User: The target is the co-chaperonin GroES: MRLKPLGDRVVVKVIQAEEVTKGGVILPGTAKEKPQQGEVVAVGTGEYIDGKKVELEVKVGDRVIFSKYAGTEVKLDGEEYLLLRESDILAIIE

The starting antibody Fv, with heavy (HC) and light (LC) chains each numbered sequentially, is: VH: EVQLVQSGAEVKKPGESLKISCKGSGYTFTSYWIGWVRQMPGKGLEWMGDIFPGNSVTYYSEKFKVQVTISADKSISTAYLQWSSLKASDTAMYYCARSLTLVRPKLAYWGQGTLVTVSS VL: DIVMTQTPLSLSVTPGQPASISCRSSQSSPFSNGNSGLHWYLQKPGQSPQLLIYEGSNRFEGVPDRFSGSGSGTDFTLKISRVEAEDVGVYYCMQDLQSPPTFGQGTKVEIK

Here is the predicted structure of the unmutated complex.
């Protein structure tokens, strides 16, 4: 089964890897707290603004960082997913 | 069965370091938050911080952020709470607890507690 | 930080009688994503805390149905319809809607 989020919602799977910058450099001790990361597995249908549909900026496969404790857990076929609003997503890691 | 087993009681002197542990079993260790809660003698519960062991994302209460370090070793399903220099005021019971879900730290499963006594 | 204020701080109850514990937040705690961020715990004498009620009104596994939670906004209530001897201990509310999570100061329940 697959989730199809509605509106500005995004389904993510929390990433199971410790943060490492490109080139292997870990940010020095200033990162005692780090934002949570997820991989986008589904994106919402979009929002209408002034009668026009505006697609979400995130895409399936994107790695994103998001707000502390944001989202709603969704369990599907024994797997845990996170349902976020686009506004909970702080950045895409390119 | 979800179980959290904490390391044994500690008696320490001010200025000493300490690392206490919390071993989780009966669930996927990397998929839930482990939080730490302090209870001073005769007092209530204080949330100290937590860690998501799958990626080591760690959050702290501002009160404790400078005083302790929270870490985990997912290869042995163990979370840690660590002081570099203990004070007498650190005398308390310390609990670890696992969140109910992967999202918020509603603490569902609790360890038995580790009593830390700091006195000269 | 959100301050959680419990009343009463101490409660002495005749076995079989009801008990009610209130918890008030210093800020509104609206449902986030349709869920309440308020939870209730019991710490029996000499034991670790145990989860009783999560997300306002859901009983955790194994919790008797004499325990119920209700409330919204800033005001929440835990009710015990018939207090039993095994219900003795300190009850805490806890919020996790905003970081950091915070506990109420506790309500000690005793049997007369």

Reply: Every structure and binding effect here is computed, not measured.

User: What does HC F52Y + HC V103W + LC N35G do?

Reply: Computed binding goes down. In the starting design, HC Phe52 rests on target Val14, HC Val103 fits against target Gly71, Thr72, Glu73 and Leu82, and LC Asn35 grazes target Thr72. The mutant has no reliable pose, so the cause is unclear, and the start remains the baseline.

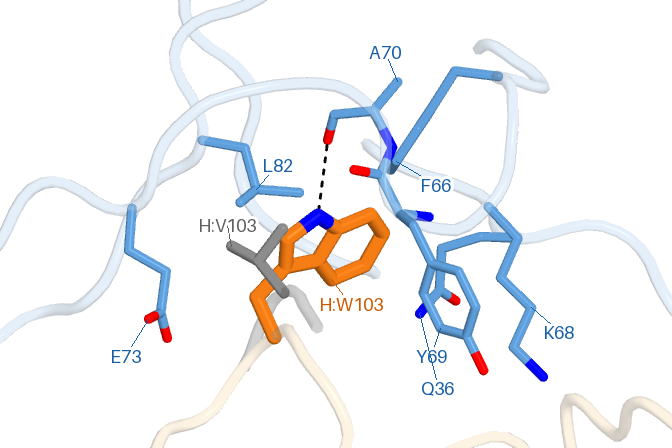
HC V103W is shown near target Glu73 and Leu82, with the old side chain gray, the new one orange and target residues blue. Dashes in these pictures mark polar contacts in a single prediction; the text follows the consensus of the predictions, so the two can differ.

User: And HC L102R + HC V103F + HC P105D?

Reply: Predicted affinity increases, making this the baseline. The pose shifts with these CDR-H3 edits. HC Phe103 keeps target Glu73 and Leu82 and reaches Val14, Glu80 and Tyr81, while the backbone of HC Arg102 hydrogen-bonds to target Glu80. Where proline only leaned on target Tyr69, HC Asp105 adds a hydrogen bond and forms a salt bridge with target Lys68. HC Trp33 and Asp50 also switch from that tyrosine to the lysine. Broader packing and charge pairing probably both help.

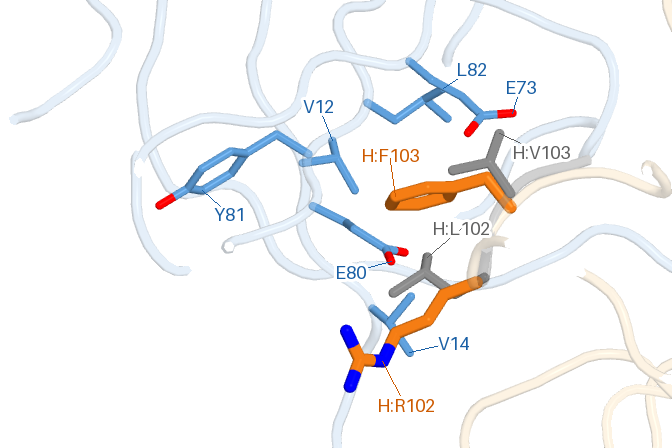
HC V103F + HC L102R appear by target Val14, Glu80 and Leu82, with the old binder laid onto the new pose.

User: What about HC N55S + LC L97P?

Reply: Computed binding falls sharply, so neither edit is kept. In the baseline, HC Asn55 in CDR-H2 hydrogen-bonds to target Gln36, and LC Leu97 in CDR-L3 brushes target Tyr69. The mutant cannot be placed with confidence, and these modest contacts do not explain so large a loss.

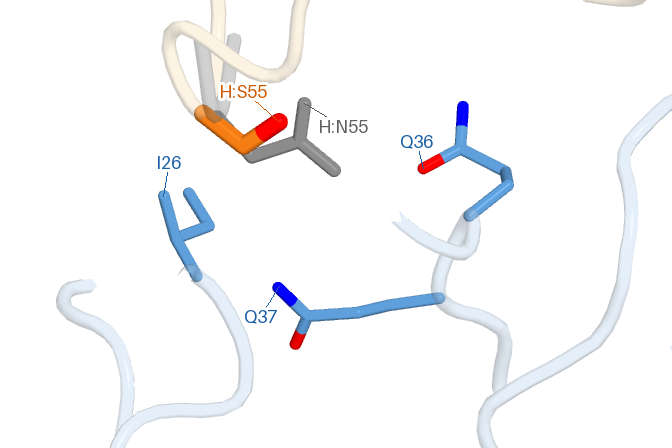
HC N55S is overlaid on the baseline pose near target Gln36 and Gln37.

User: How does HC L100H + HC R104K fare?

Reply: Predicted affinity decreases greatly, and the baseline stands. HC Leu100 hardly meets target Glu80, but HC Arg104 hydrogen-bonds along the target backbone from Lys68 to Gly71. Lysine keeps the charge but lacks arginine's broad array of donors. That may be the problem, though no dependable pose emerges to show it.

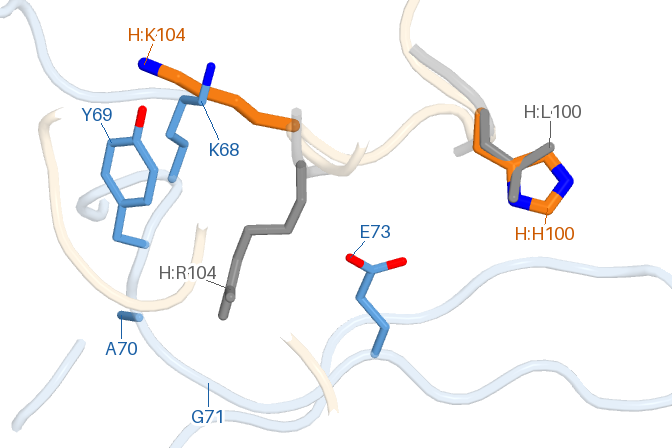
HC R104K + HC L100H are overlaid on the baseline pose beside target Lys68 through Gly71.

User: What happens with HC N55S + LC L97P + LC S99A?

Reply: Computed binding drops steeply, and the edits are discarded. Alanine cannot make the side-chain hydrogen bond from LC Ser99 to target Glu33. However, the other two edits already leave the pose uncertain without it, so its own cost is unknown.

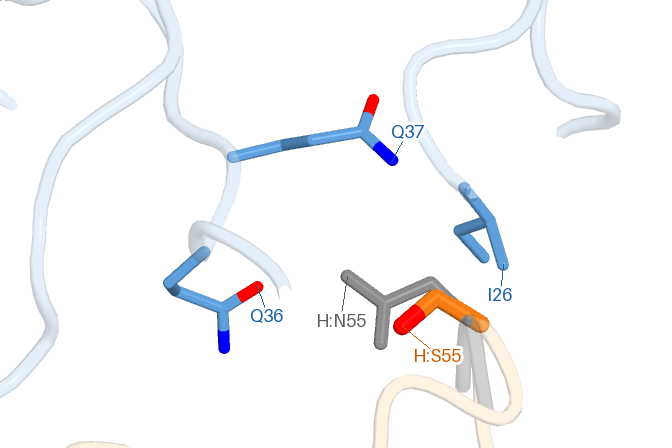
HC N55S is superimposed on the baseline pose by target Ile26, Gln36 and Gln37.

User: And HC N55S + HC V57A + LC S32E?

Reply: Computed binding goes up, and all three join the baseline. HC Ser55 preserves the hydrogen bond to target Gln36. HC Ala57 still touches that glutamine but gives up valine's contacts with target Lys34 and Pro35. Nearby, HC Thr58 gains hydrogen bonds to the backbone of target Lys32 and Lys34, and HC Phe52 reaches target Gln36. Smaller side chains may let CDR-H2 settle closer. LC position 32 makes no lasting contact before or after.

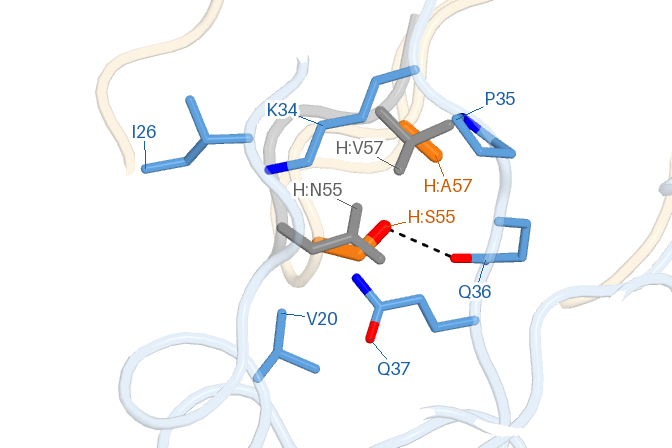
HC V57A + HC N55S are drawn with target Lys34, Pro35 and Gln36.

User: What does LC L97P + LC S99A give?

Reply: Predicted affinity decreases, so the pair is dropped. LC Pro97 skims target Tyr69 as leucine does, and LC Ala99 lies against it as serine does. HC Tyr59 even gains contact with that ring, so the contacts do not account for the decline.

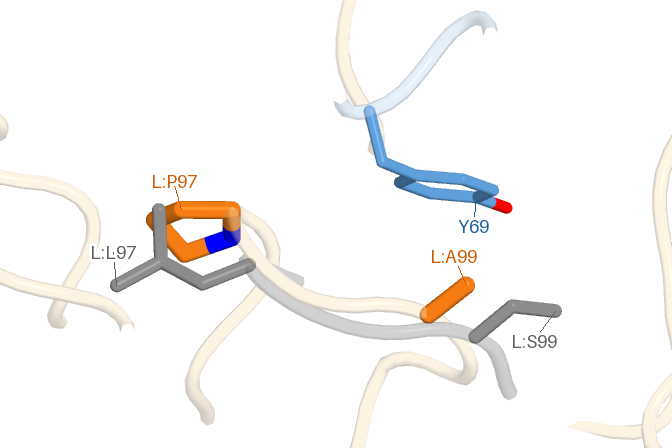
LC S99A + LC L97P are shown beside target Tyr69.

User: And LC L97P + LC S99A + LC P101E?

Reply: Computed binding goes far down, leaving the baseline as it is. All three CDR-L3 positions border target Tyr69, with LC Pro101 pressed against it. Adding one proline while removing another could reshape the loop, but there is no trustworthy pose to confirm that.

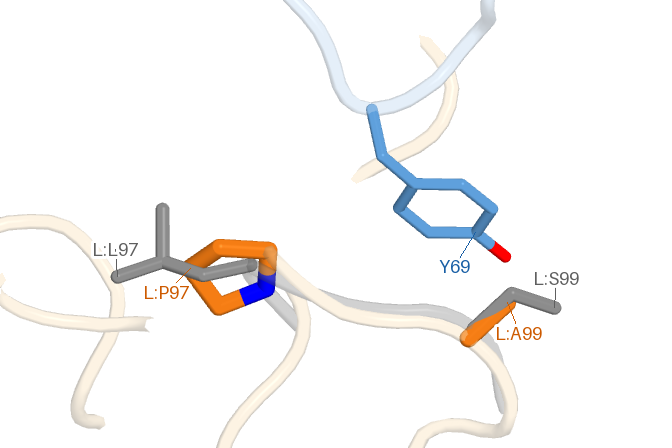
LC L97P + LC S99A are laid onto the baseline pose near target Tyr69.

User: What about HC F103Y + HC R104G?

Reply: There is a large decrease in predicted affinity, and neither edit stays. HC Tyr103 retains phenylalanine's packing and adds a hydrogen bond to the backbone of target Glu80. HC Gly104, however, loses arginine's whole hold on target Lys68 through Gly71 and Glu73, making it the likelier cause.

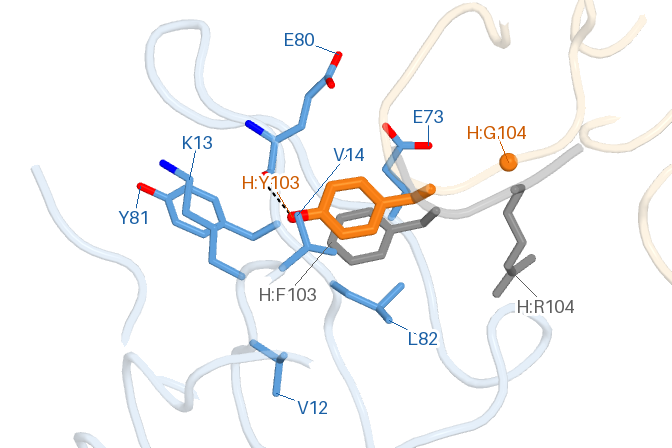
HC F103Y + HC R104G are seen with target Val14, Glu73, Glu80 and Leu82.

User: How does HC K106H + LC P101G do?

Reply: Computed binding falls a long way, so the baseline holds. HC His106 loses lysine's salt bridge to target Glu73, consistent with a shorter, mostly neutral side chain. LC Gly101 loses proline's contact with target Tyr69. A new salt bridge from HC Arg102 to target Glu80 apparently cannot compensate.

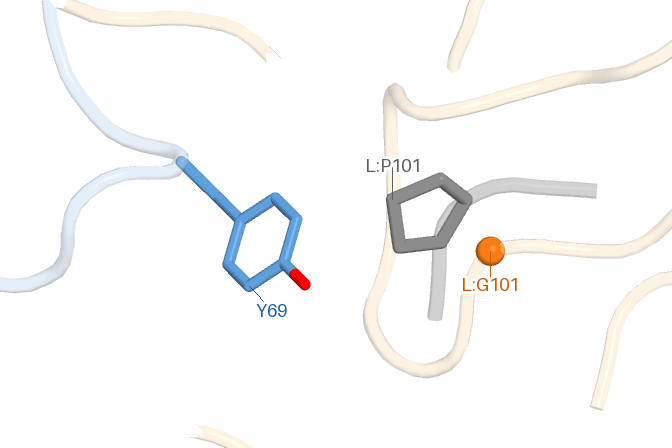
LC P101G is shown next to target Tyr69.

User: What comes of HC F52P + HC Y59E + HC R104L?

Reply: Predicted affinity drops heavily, and the mutant is set aside with no credible pose. It removes the HC Phe52 ring from target Val14 and Gln36, and the HC Tyr59 ring from target Lys68. Leucine also cannot supply the hydrogen bonds of HC Arg104. Any of these losses could matter.

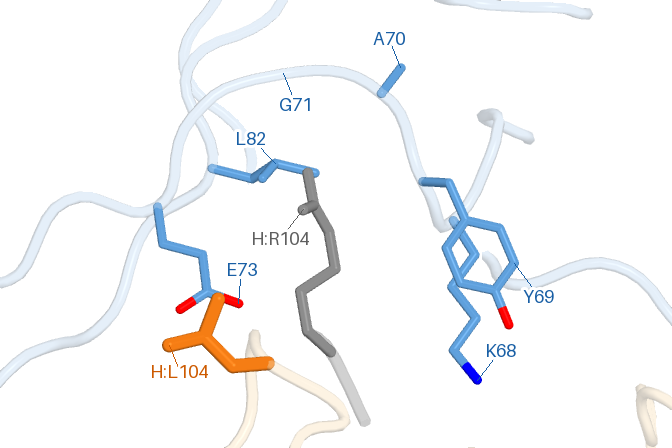
HC R104L is overlaid on the baseline pose near target Lys68 through Gly71 and Glu73.

User: And HC S55D + HC R102L?

Reply: Computed binding goes down, and the baseline is unchanged. HC Leu102 meets target Glu80 just as arginine does. HC Asp55 trades serine's hydrogen bond to target Gln36 for one to the backbone of target Gln37, while HC Phe52 and Tyr59 also let go of target Gln36. A looser fit around that glutamine is a plausible reason.

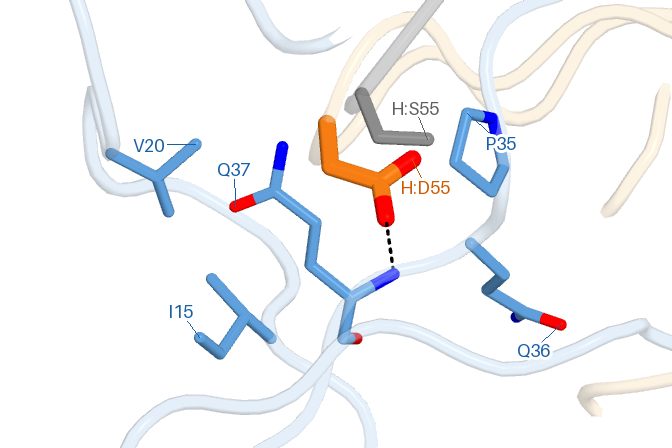
HC S55D appears beside target Gln36 and Gln37.

User: What does HC T28D + LC P101E do?

Reply: Predicted affinity increases, and both edits are carried forward. LC Glu101 keeps proline's packing against target Tyr69, hydrogen-bonds to it, and joins HC Asp50 and Asp105 in pairing with target Lys68. HC position 28 has no steady contact either way, so the glutamate probably drives the gain, despite HC Thr58 losing its bonds to the target backbone. Its earlier showing alongside LC L97P + LC S99A suggests that the surrounding loop matters.

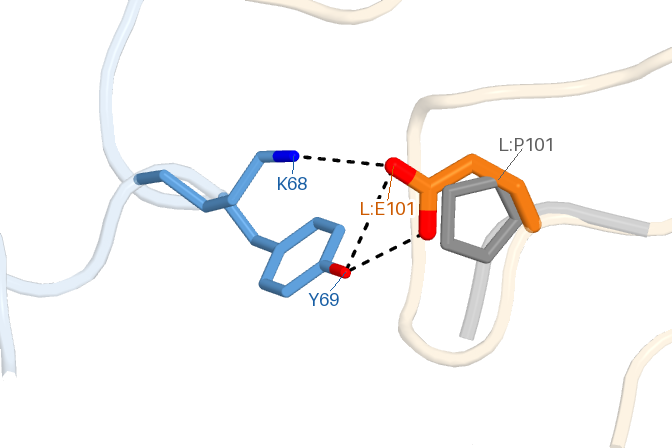
LC P101E is drawn with target Lys68 and Tyr69.

User: What about LC G56A + LC L97P + LC S99A?

Reply: Computed binding is about level, so the baseline is retained. LC position 56 in CDR-L2 stays out of steady contact, and LC Pro97 and Ala99 meet target Tyr69 much as their predecessors do. HC Thr101 picks up target Glu80 without evident benefit.

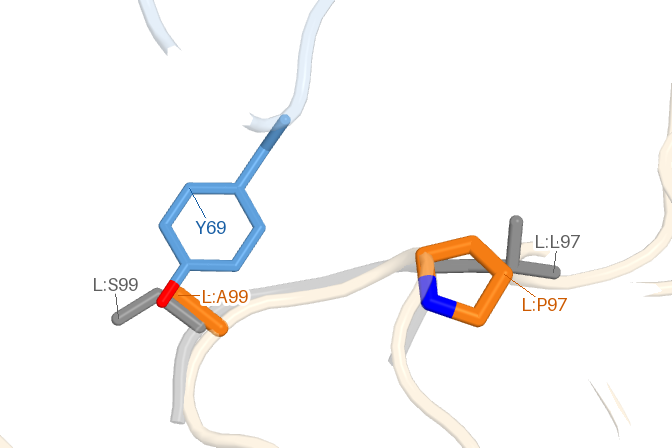
LC S99A + LC L97P are pictured by target Tyr69.

User: And HC S99G + LC S99A?

Reply: Computed binding goes up, giving a new baseline. HC position 99 has no stable target contact as either residue, and LC Ala99 stays against target Tyr69. Elsewhere, HC Thr58 regains the backbone of target Lys32 and Lys34, and HC Tyr60 again rests on target Glu33, although HC Arg104 loses its bond to the target Tyr69 backbone. The effect looks indirect, perhaps through glycine letting CDR-H3 adjust, but neither edit is tested alone.

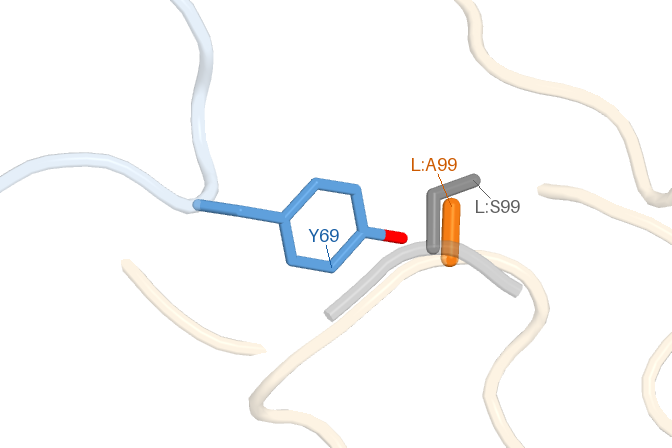
LC S99A is shown alongside target Tyr69.

User: How does HC F103M + HC R104S fare?

Reply: Predicted affinity decreases sharply, and both are rejected. No reliable pose is found. Methionine lacks the flat ring that HC Phe103 sets against target Val14, Tyr81 and Leu82, and serine is probably too short to bridge the target backbone as HC Arg104 does.

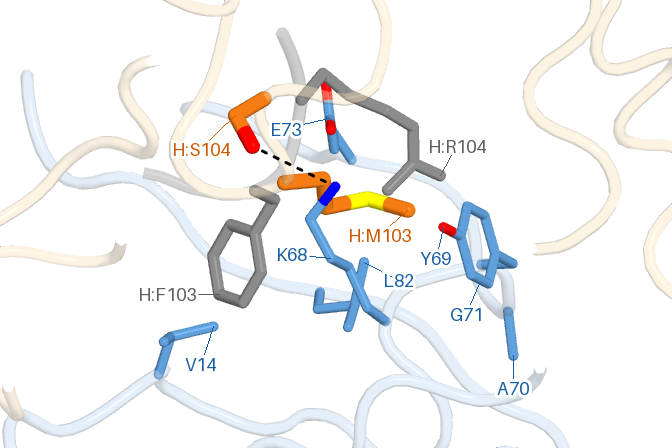
HC F103M + HC R104S are laid onto the baseline pose near target Val14, Tyr69, Glu73 and Leu82.

User: What happens with HC S56I + HC Y59P?

Reply: Computed binding goes down, so the baseline stays. HC Ile56 meets target Lys34 more fully than serine does. But HC Pro59 only skims the surface, whereas tyrosine lies against target Pro35, Lys68 and Tyr69 and hydrogen-bonds to the backbone of target Gln36 and Lys68. That loss likely outweighs the added packing.

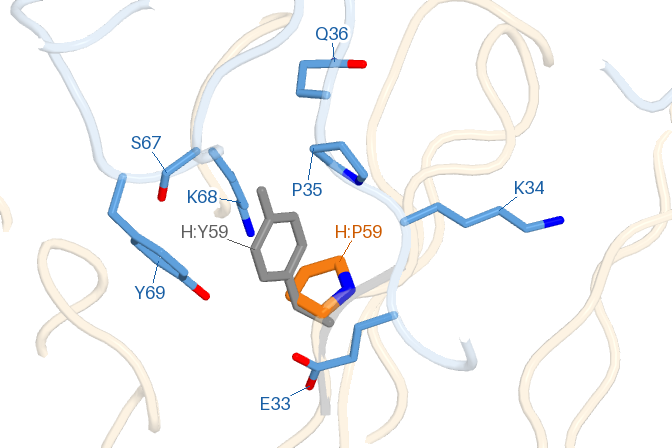
HC Y59P is seen with target Pro35, Gln36, Lys68 and Tyr69.

User: And HC D50E + HC R102S + HC F103L?

Reply: Predicted affinity falls greatly, and none is adopted. HC Glu50 keeps the salt bridge to target Lys68 and adds a hydrogen bond to target Tyr69. HC Ser102 adds one to target Glu80 but leaves Val14, while HC Leu103 no longer reaches target Lys13, Tyr81 or Leu82. The extra polar bonds seem a poor exchange for the lost packing.

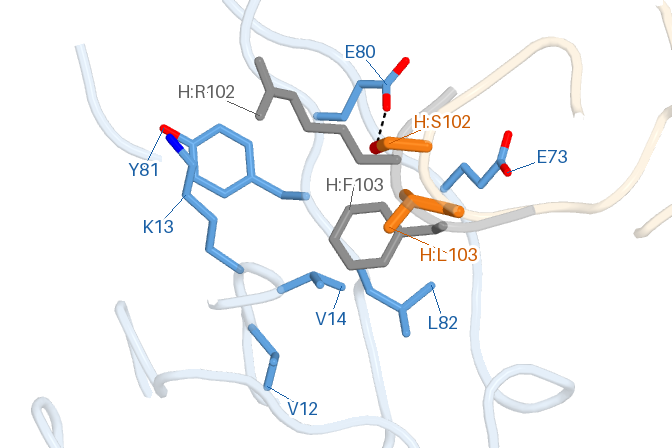
HC F103L + HC R102S appear with target Lys13, Val14, Glu80, Tyr81 and Leu82.

User: Which design comes out best overall?

Reply: It is the baseline carrying HC T28D + HC N55S + HC V57A + HC S99G + HC L102R + HC V103F + HC P105D + LC S32E + LC S99A + LC P101E. Its computed binding is far above the start's, and its interface is confidently predicted.

Its sequence is: VH: EVQLVQSGAEVKKPGESLKISCKGSGYDFTSYWIGWVRQMPGKGLEWMGDIFPGSSATYYSEKFKVQVTISADKSISTAYLQWSSLKASDTAMYYCARGLTRFRDKLAYWGQGTLVTVSS VL: DIVMTQTPLSLSVTPGQPASISCRSSQSSPFENGNSGLHWYLQKPGQSPQLLIYEGSNRFEGVPDRFSGSGSGTDFTLKISRVEAEDVGVYYCMQDLQAPETFGQGTKVEIK

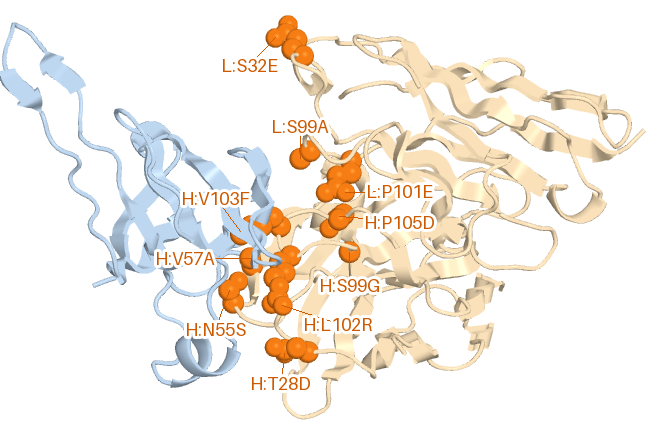
The whole final complex shows the target in pale blue and the binder in pale orange, with side chains that differ from the start as orange spheres.

User: What does this target want from a binder?

Reply: The predictions favor a CDR-H3 with an aromatic ring at HC 103 covering target Val14, Tyr81 and Leu82, arginine at HC 104 bonding to the target backbone around Lys68 to Gly71, and lysine at HC 106 pairing with target Glu73. Around target Lys68 they favor acidic side chains, at HC 50, HC 105 and LC 101. In CDR-H2, they favor rings at HC 52 and 59, small neutral residues at HC 55 and 57 beside target Gln36, and HC Thr58 within reach of the target backbone.

They disfavor replacing HC Arg104, even with lysine, giving up the rings at HC 59 or 103, and introducing proline into CDR-H2 or at LC 97, where no mutant carrying it improves on its baseline. Extra hydrogen bonds do not appear to make up for lost packing. Since every mutant combines edits, these preferences for individual positions remain inferences.